Editing a nanobody against a cyanobacterial lysozyme inhibitor domain

The surface we set out from was a patch of strands and loops, mixing hydrophobic side chains with lysines and arginines, on a C-type lysozyme inhibitor domain-containing protein from Cyanophyceae. A nanobody covered it with all three CDR loops and part of its framework. Every structure and outcome here was computed, and none was measured in a laboratory.

The target: MKIIRCFSQATAMFVFLTLTMILGLNANLKVEAHSVCGLKKETAAFKTKSYLVTICPGEASFQLILTYHDGTGYKRIPVQQEGRRFRGSDGKNNYIIDRQVFVIGTDGKQPIREVVLESR

The starting nanobody: QVQLQESGGGLEQPGGSLRLSCATSGVLSRFLLVGWYRQAPGKQRELVATFDRDGRTDYADFVEGRFTISRDNAKNTVYLQMNGLRPEDTAVYYCHALEPTGGSIDLIKYWGQGTQVTVSS

Co-folded model of the target and the binder:
């Protein structure tokens, strides 16, 4: 009887430890709502054929975080909200993003224009 | 598959210091964001400090200038220097990193196993 109790308690402790690990992982997944914006709540995110575009809050302006889907290339561009779209410049290029289209323009050149495939 | 390994936790007195380390098996400079979270008993996991790909740092308000996040790209290691420790800093500290999935609006999230920091009262 004492041996059976010891095995039962050991089994229950092992199950509790594994359940805690599983619950801890699930709790971590539920808290995984964090974005490239870090401590600030993501304002918007957009996927196009070539780009991942994230809008983060900023001190004086919103920030557009631009990267390729393979993680190559990275830009941070100050943008302002104009209705349902965001617009800004890095001095060389002008950027426009909304739920329908992403545009990168340079004076005197054909713009890069990509349809937004997914947004949140 | 990227792995994160924390170290440097331990027991300290109030006002003391600890330096946490997070070794990464990936290339540190390609993460979009790396950071430190903590979880005290009975509380939700909370963000402590972040380091983005531009080298910009950010800190939760409760840090109050006491902690400093830094990195060494040659060693693929992120640090959290913790000064002025308080009993309320007692928690498991987790390293965290984000990178693109290559085809999703969502990011890949990596977690370390955690390191315990205990500050005596």
């Amino acid at each position: 009887m004492k041996i059976i109790r010891c095995f039962s308690q050991a089994t229950a402790m092992f199950v509790f430890l594994t359940l805690t690990m599983i619950l801890g992982l699930n709790a971590n997944l539920k808290v995984e709502a964090h974005s490239v914006c870090g401590l600030k709540k993501e304002t918007a995110a957009f996927k196009t054929k070539s780009y991942l575009v994230t809008i983060c809050p900023g001190e004086a302006s919103f920030q557009l975080i631009l990267t390729y889907h393979d993680g190559t290339g990275y830009k941070r561009i100050p943008v302002q909200q104009e209705g349902r779209r965001f617009r800004g410049s890095d001095g060389k290029n002008n950027y426009i993003i909304d739920r329908q289209v992403f545009v990168i323009g340079t004076d005197g050149k054909q713009p890069i224009r990509e349809v937004v495939l997914e947004s949140r | 598959q990227v792995q994160l390994q924390e170290s440097g936790g331990g027991l300290e007195q109030p006002g003391g210091s600890l330096r946490l380390s997070c070794a990464t098996s990936g290339v540190l400079s390609r993460f979009l964001l790396v950071g430190w979270y903590r979880q005290a008993p009975g509380k939700q996991r909370e963000l402590v400090a972040t380091f983005d790909r531009d080298g910009r740092t950010d800190y939760a308000d409760f840090v109050e200038g006491r902690f400093t996040i830094s990195r060494d790209n040659a060693k693929n290691t992120v640090y959290l220097q913790m000064n002025g420790l308080r009993p309320e800093d007692t928690a498991v500290y987790y390293c965290h990193a984000l990178e693109p999935t290559g085809g999703s609006i969502d990011l890949i999230k990596y977690w370390g196993q955690g390191t315990q920091v205990t500050v005596s009262s």

Residues are numbered sequentially along each chain, without an antibody numbering scheme. Each trial edited the best design so far, which I call the template.

1. It seems from the prediction that the L98M variant bound the target more strongly than the template. In CDR3, leucine had rested against the target's Ser35. Methionine kept that contact and reached His34 too, perhaps through its longer, flexible chain, while the binder's Leu32 picked up the target's Val36. We carried this edit forward.

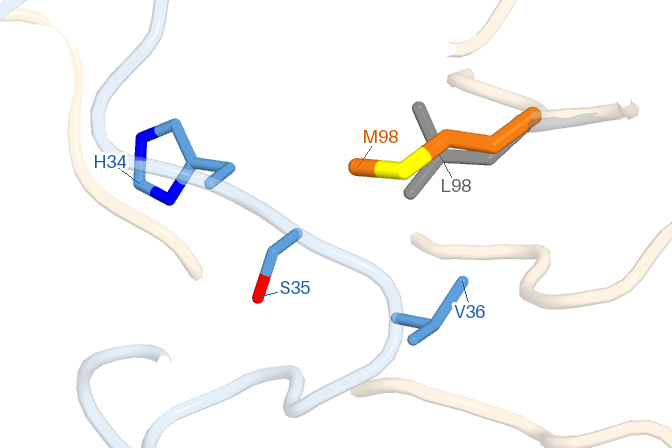
L98M beside the target's His34, Ser35 and Val36, with the old side chain gray, the new one orange and target residues blue. These views use one predicted model apiece and draw its polar contacts as dashes; some don't hold up in repeat predictions, and the text doesn't count them.

2. Bearing D52E, D54L and Y59F, all in CDR2, the binder was predicted to bind more strongly. Glu52 kept aspartate's salt bridge to the target's Arg76, packed against it and Tyr74, and hydrogen-bonded to that tyrosine. Leu54 stayed on Tyr74 but gave up its own bridge to Arg76. Position 59 only grazed the target's Leu39 either way, and the binder's Asp58 lost its bridge to Lys40. Glutamate's reach may have helped, but the three edits shared the credit and together entered the template.

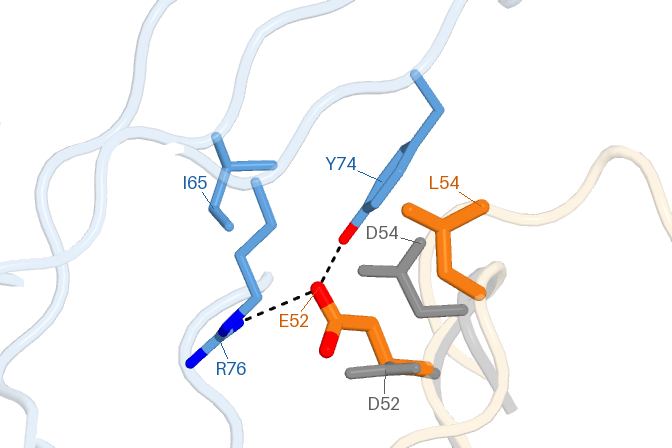
D52E and D54L with the target's Ile65, Tyr74 and Arg76.

3. Predicted consequence of M98Q: weakened binding. Glutamine hydrogen-bonded to the backbone of the target's His34 but lost methionine's packing on His34 and Ser35. Apparently one polar bond did not repay the lost nonpolar contact, and Met98 stayed.

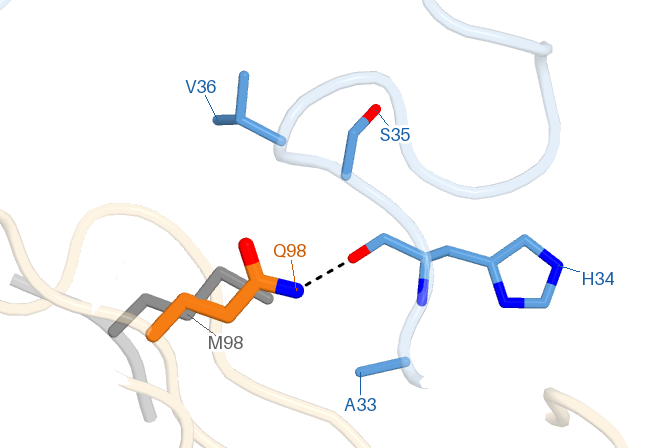
M98Q with the target's Ala33, His34, Ser35 and Val36.

4. The variant with L32D, E52V and R56K seemed, by prediction, to bind far less strongly than the template. It could not be placed reliably on the target, so I can describe only the old contacts. Leu32 in CDR1 had lain against the target's Val36, Thr67 and Tyr74, Glu52 had held Tyr74 and Arg76, and Arg56 had bridged to the target's Glu59. Burying a new charge or removing glutamate's could each have been costly.

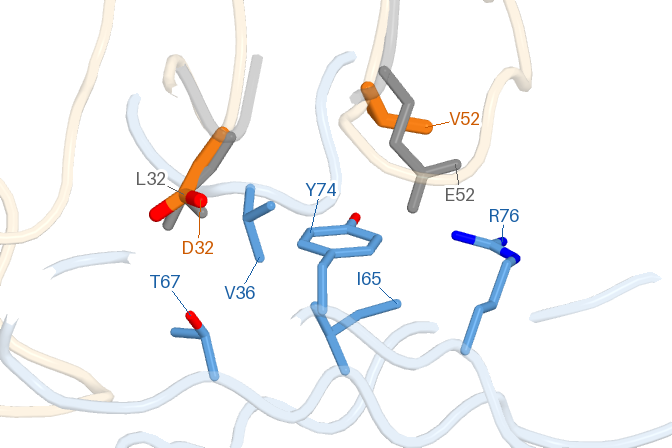
E52V and L32D, laid onto the earlier design's pose, with the target's Val36, Thr67, Tyr74 and Arg76.

5. With R56M, G102I and I105V, the binder was expected to bind far less strongly. Met56 still leaned on the target's Arg76 but could not bridge to Glu59. Ile102 lost glycine's backbone hydrogen bond with the target's His69. Val105 traded the target's Ser119 for Leu52 and a backbone bond to Arg120. The binder's Glu52 also lost its bridge to Arg76, leaving several possible culprits.

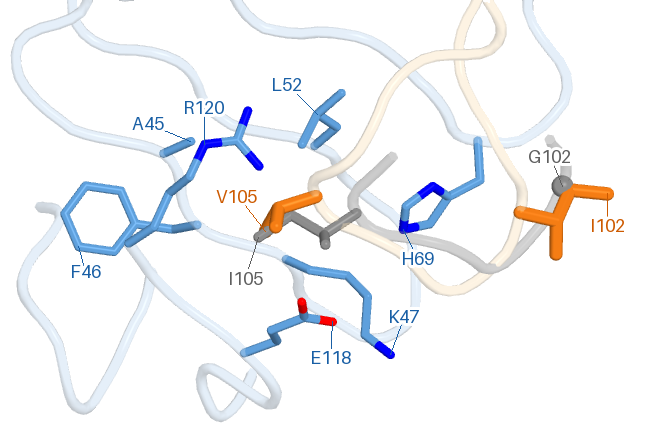
I105V and G102I with the target's Phe46, Lys47, Leu52, His69 and Arg120.

6. Computed consequence of L32I: binding about unchanged. Isoleucine touched the same target residues as leucine, Val36, Thr67 and Tyr74, as one might expect of a hydrophobic side chain of equal size. The template kept leucine.

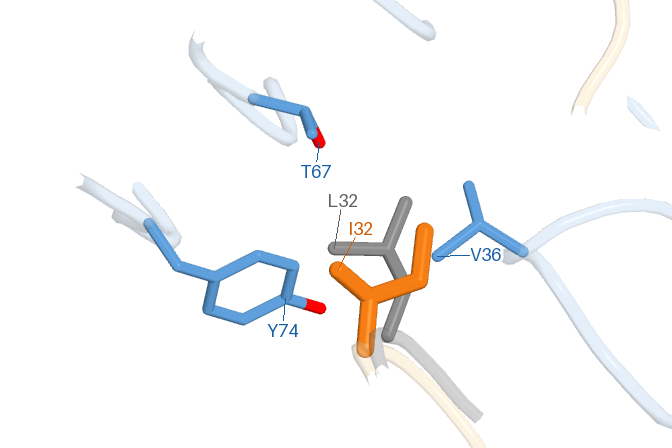
L32I with the target's Val36, Thr67 and Tyr74.

7. It seems that R53H left the binder's predicted hold far weaker than the template's. This CDR2 arginine had packed on the target's Tyr74 and hydrogen-bonded to the backbone of Gly71. Histidine kept only the packing, probably because it was too short to reach that backbone.

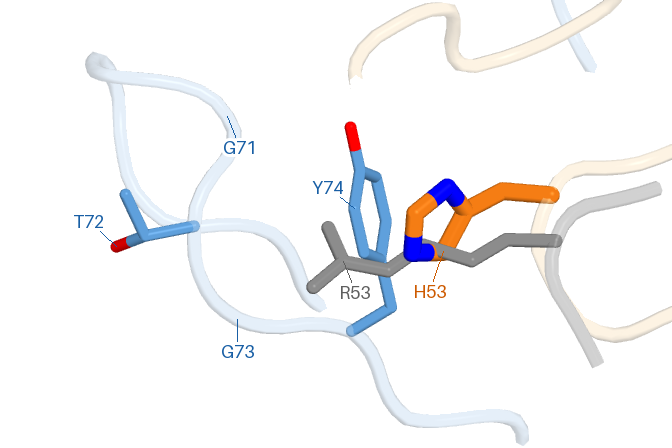
R53H with the target's Gly71, Thr72, Gly73 and Tyr74.

8. Bearing D106S, the binder was modelled as binding far less strongly. The CDR3 aspartate had formed a salt bridge with the target's Arg120, which the small, neutral serine hardly reached. With no other edit involved, the lost charge pair was the likely cause.

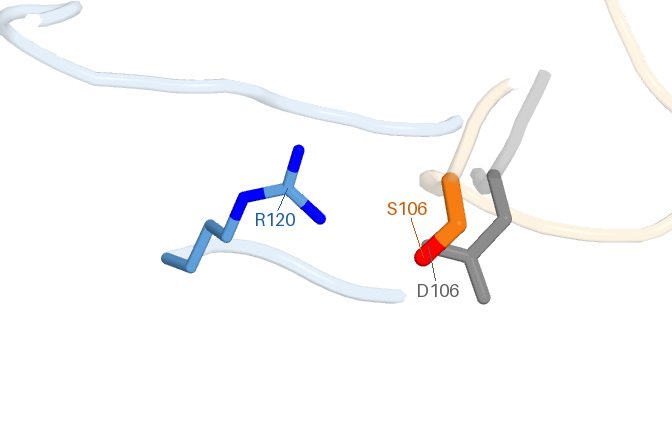
D106S with the target's Arg120.

9. Predicted consequence of G103N: binding roughly preserved. This CDR3 position hydrogen-bonded to the target's Lys47 through its backbone, which asparagine could do as well. The binder's Arg30 lost a bond to the backbone of the target's Asp70, at no evident net cost. We stayed with glycine.

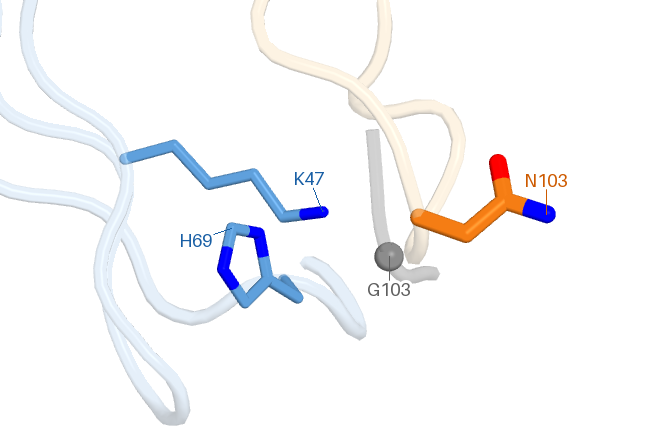
G103N with the target's Lys47 and His69.

10. The E52Q variant appeared, in the prediction, to bind far less strongly than the template. No dependable pose emerged, so glutamine's contacts were unknown. It has nearly glutamate's shape without the charge, which suggests that the salt bridge to the target's Arg76 was central.

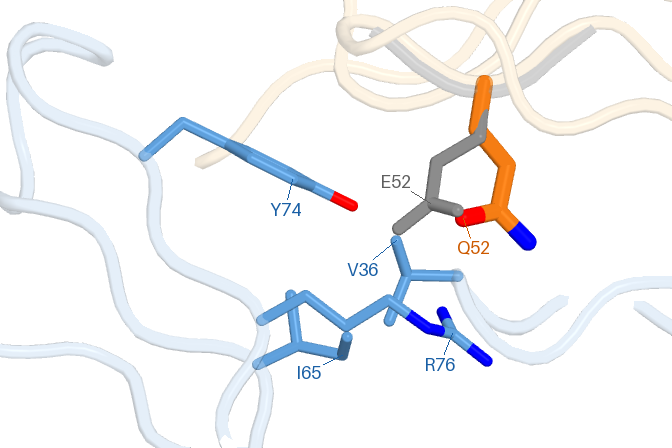
E52Q, laid onto the earlier design's pose, with the target's Val36, Ile65, Tyr74 and Arg76.

11. Carrying L32F, the binder was predicted to bind far less strongly. Phenylalanine kept leucine's contacts with the target's Val36, Thr67 and Tyr74 and added Gly71, so the contacts alone did not explain the drop. The ring may have been too bulky for this spot.

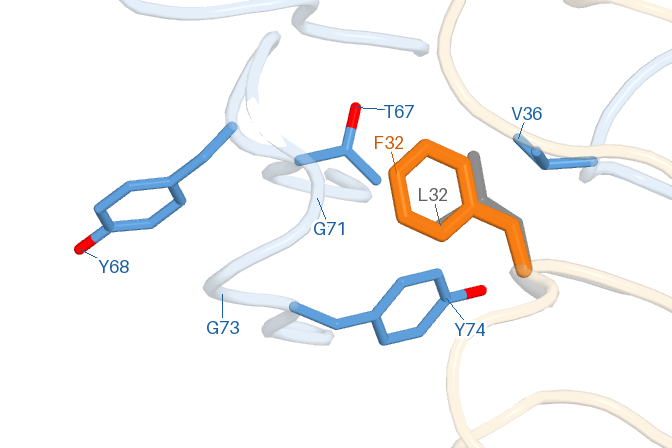
L32F with the target's Val36, Thr67, Gly71 and Tyr74.

12. Expected consequence of R56Y, G102Q and S104T: weakened binding. Tyr56 lay on the target's Arg76 without arginine's bridge to Glu59. Gln102 packed on the target's His69 but lost the backbone bond, and position 104 remained marginal. As in trial 5, positions 56 and 102 changed together, so we could not apportion the loss.

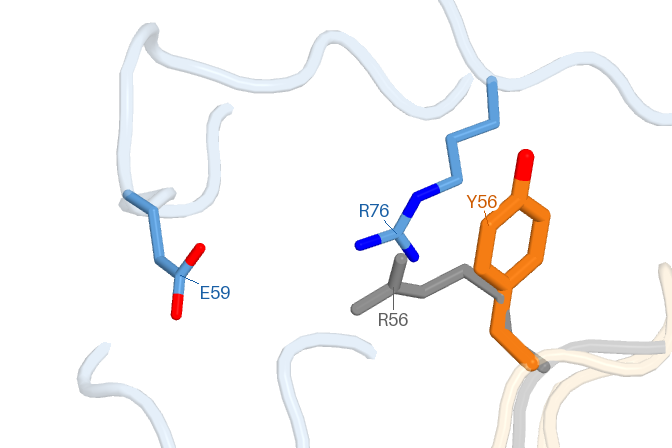
R56Y with the target's Glu59 and Arg76.

13. It seems that the L32P variant had stronger predicted binding than the template. Of leucine's three target partners, proline kept only Tyr74. But the binder's Leu33 took over Val36, its Leu54 reached Lys75, and its Asp58 regained the bridge to Lys40. A compact, rigid residue may have let the loops settle more favorably. This became the template.

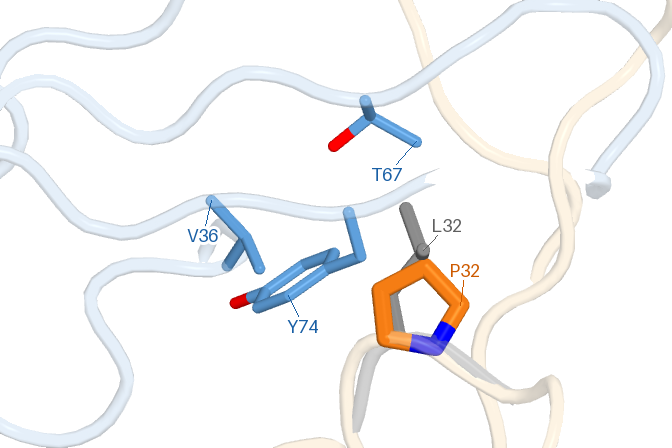
L32P with the target's Val36, Thr67 and Tyr74.

14. Bearing L54S, the binder kept about the same computed binding strength. Leucine had packed on the target's Tyr74 and Lys75, whereas serine only brushed Tyr74 and Arg76, and the binder's Asp58 again let go of Lys40. Those contacts apparently mattered little, though Leu54 remained in the template.

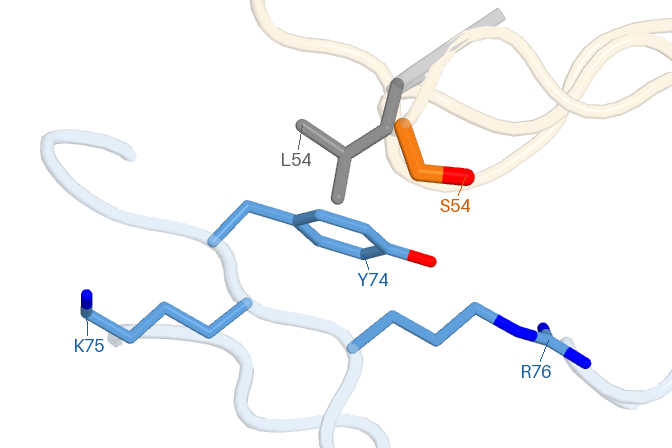
L54S with the target's Tyr74, Lys75 and Arg76.

15. Predicted consequence of M98L: binding essentially preserved. In this template, methionine packed only on the target's Ser35, and leucine did likewise. The advantage seen in trial 1 may therefore have depended on reaching His34. We kept Met98.

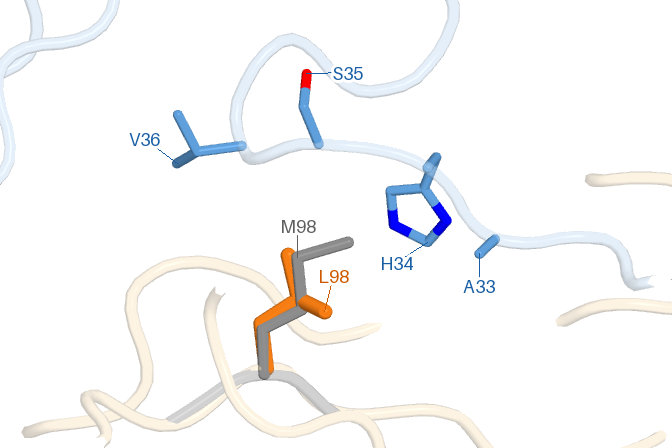
M98L with the target's Ala33, His34, Ser35 and Val36.

16. The variant with R30Q, F59Y and I105V seemed, as modelled, to bind far less strongly than the template. Positions 30 and 59 scarcely met the target before or after, and Val105 kept isoleucine's partners while adding the target's Leu52. Elsewhere, the binder's Tyr37 lost its hydrogen bond to His34, its Leu33 left Val36, and its Asp58 left Lys40. I105V also featured in the weak variant of trial 5, but was never tested alone.

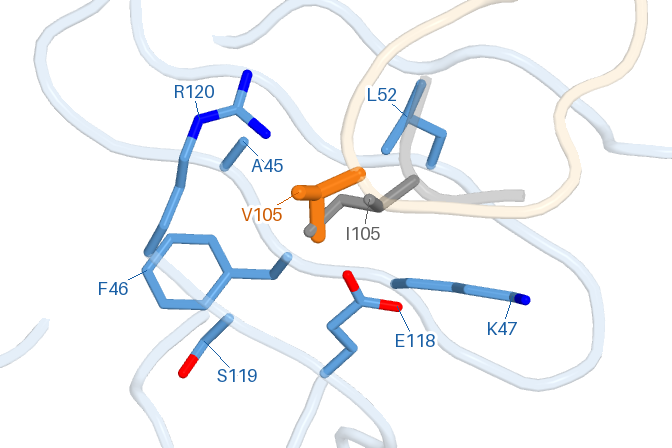
I105V with the target's Ala45, Phe46, Lys47, Leu52, Glu118, Ser119 and Arg120.

The best design overall came from trial 13 and carried L32P, D52E, D54L, Y59F and L98M. It was predicted to bind far better than the start, with a confidently modelled interface.

Its sequence: QVQLQESGGGLEQPGGSLRLSCATSGVLSRFPLVGWYRQAPGKQRELVATFERLGRTDFADFVEGRFTISRDNAKNTVYLQMNGLRPEDTAVYYCHAMEPTGGSIDLIKYWGQGTQVTVSS

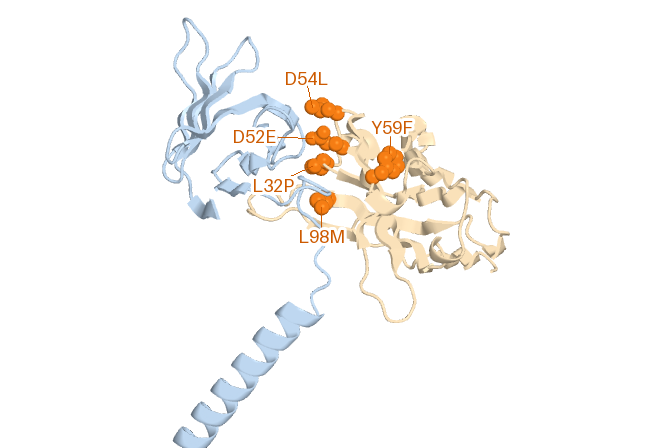
The final complex, with the target pale blue, the binder pale orange and side chains that differ from the start as orange spheres.

So what did this target want? The predictions favored acidic partners for two of its arginines, the binder's Glu52 for Arg76 and Asp106 for Arg120. They also favored a long hydrogen-bond donor, Arg53, lying on the target's Tyr74 and reaching the Gly71 backbone. At binder position 32, proline did best and leucine and isoleucine were equivalent, while position 98 preferred nonpolar methionine or leucine. Positions 54 and 103 each tolerated a small polar replacement.

The binder's Ile105, packed against the target's strands at Ala45 to Lys47 and Glu118 to Arg120, looked worth keeping, as did Arg56 and Gly102, although that evidence came only from combined edits. The changes to avoid, by these predictions, were neutralizing either acid, shortening Arg53, placing a bulky ring at 32 and putting a polar amide at 98.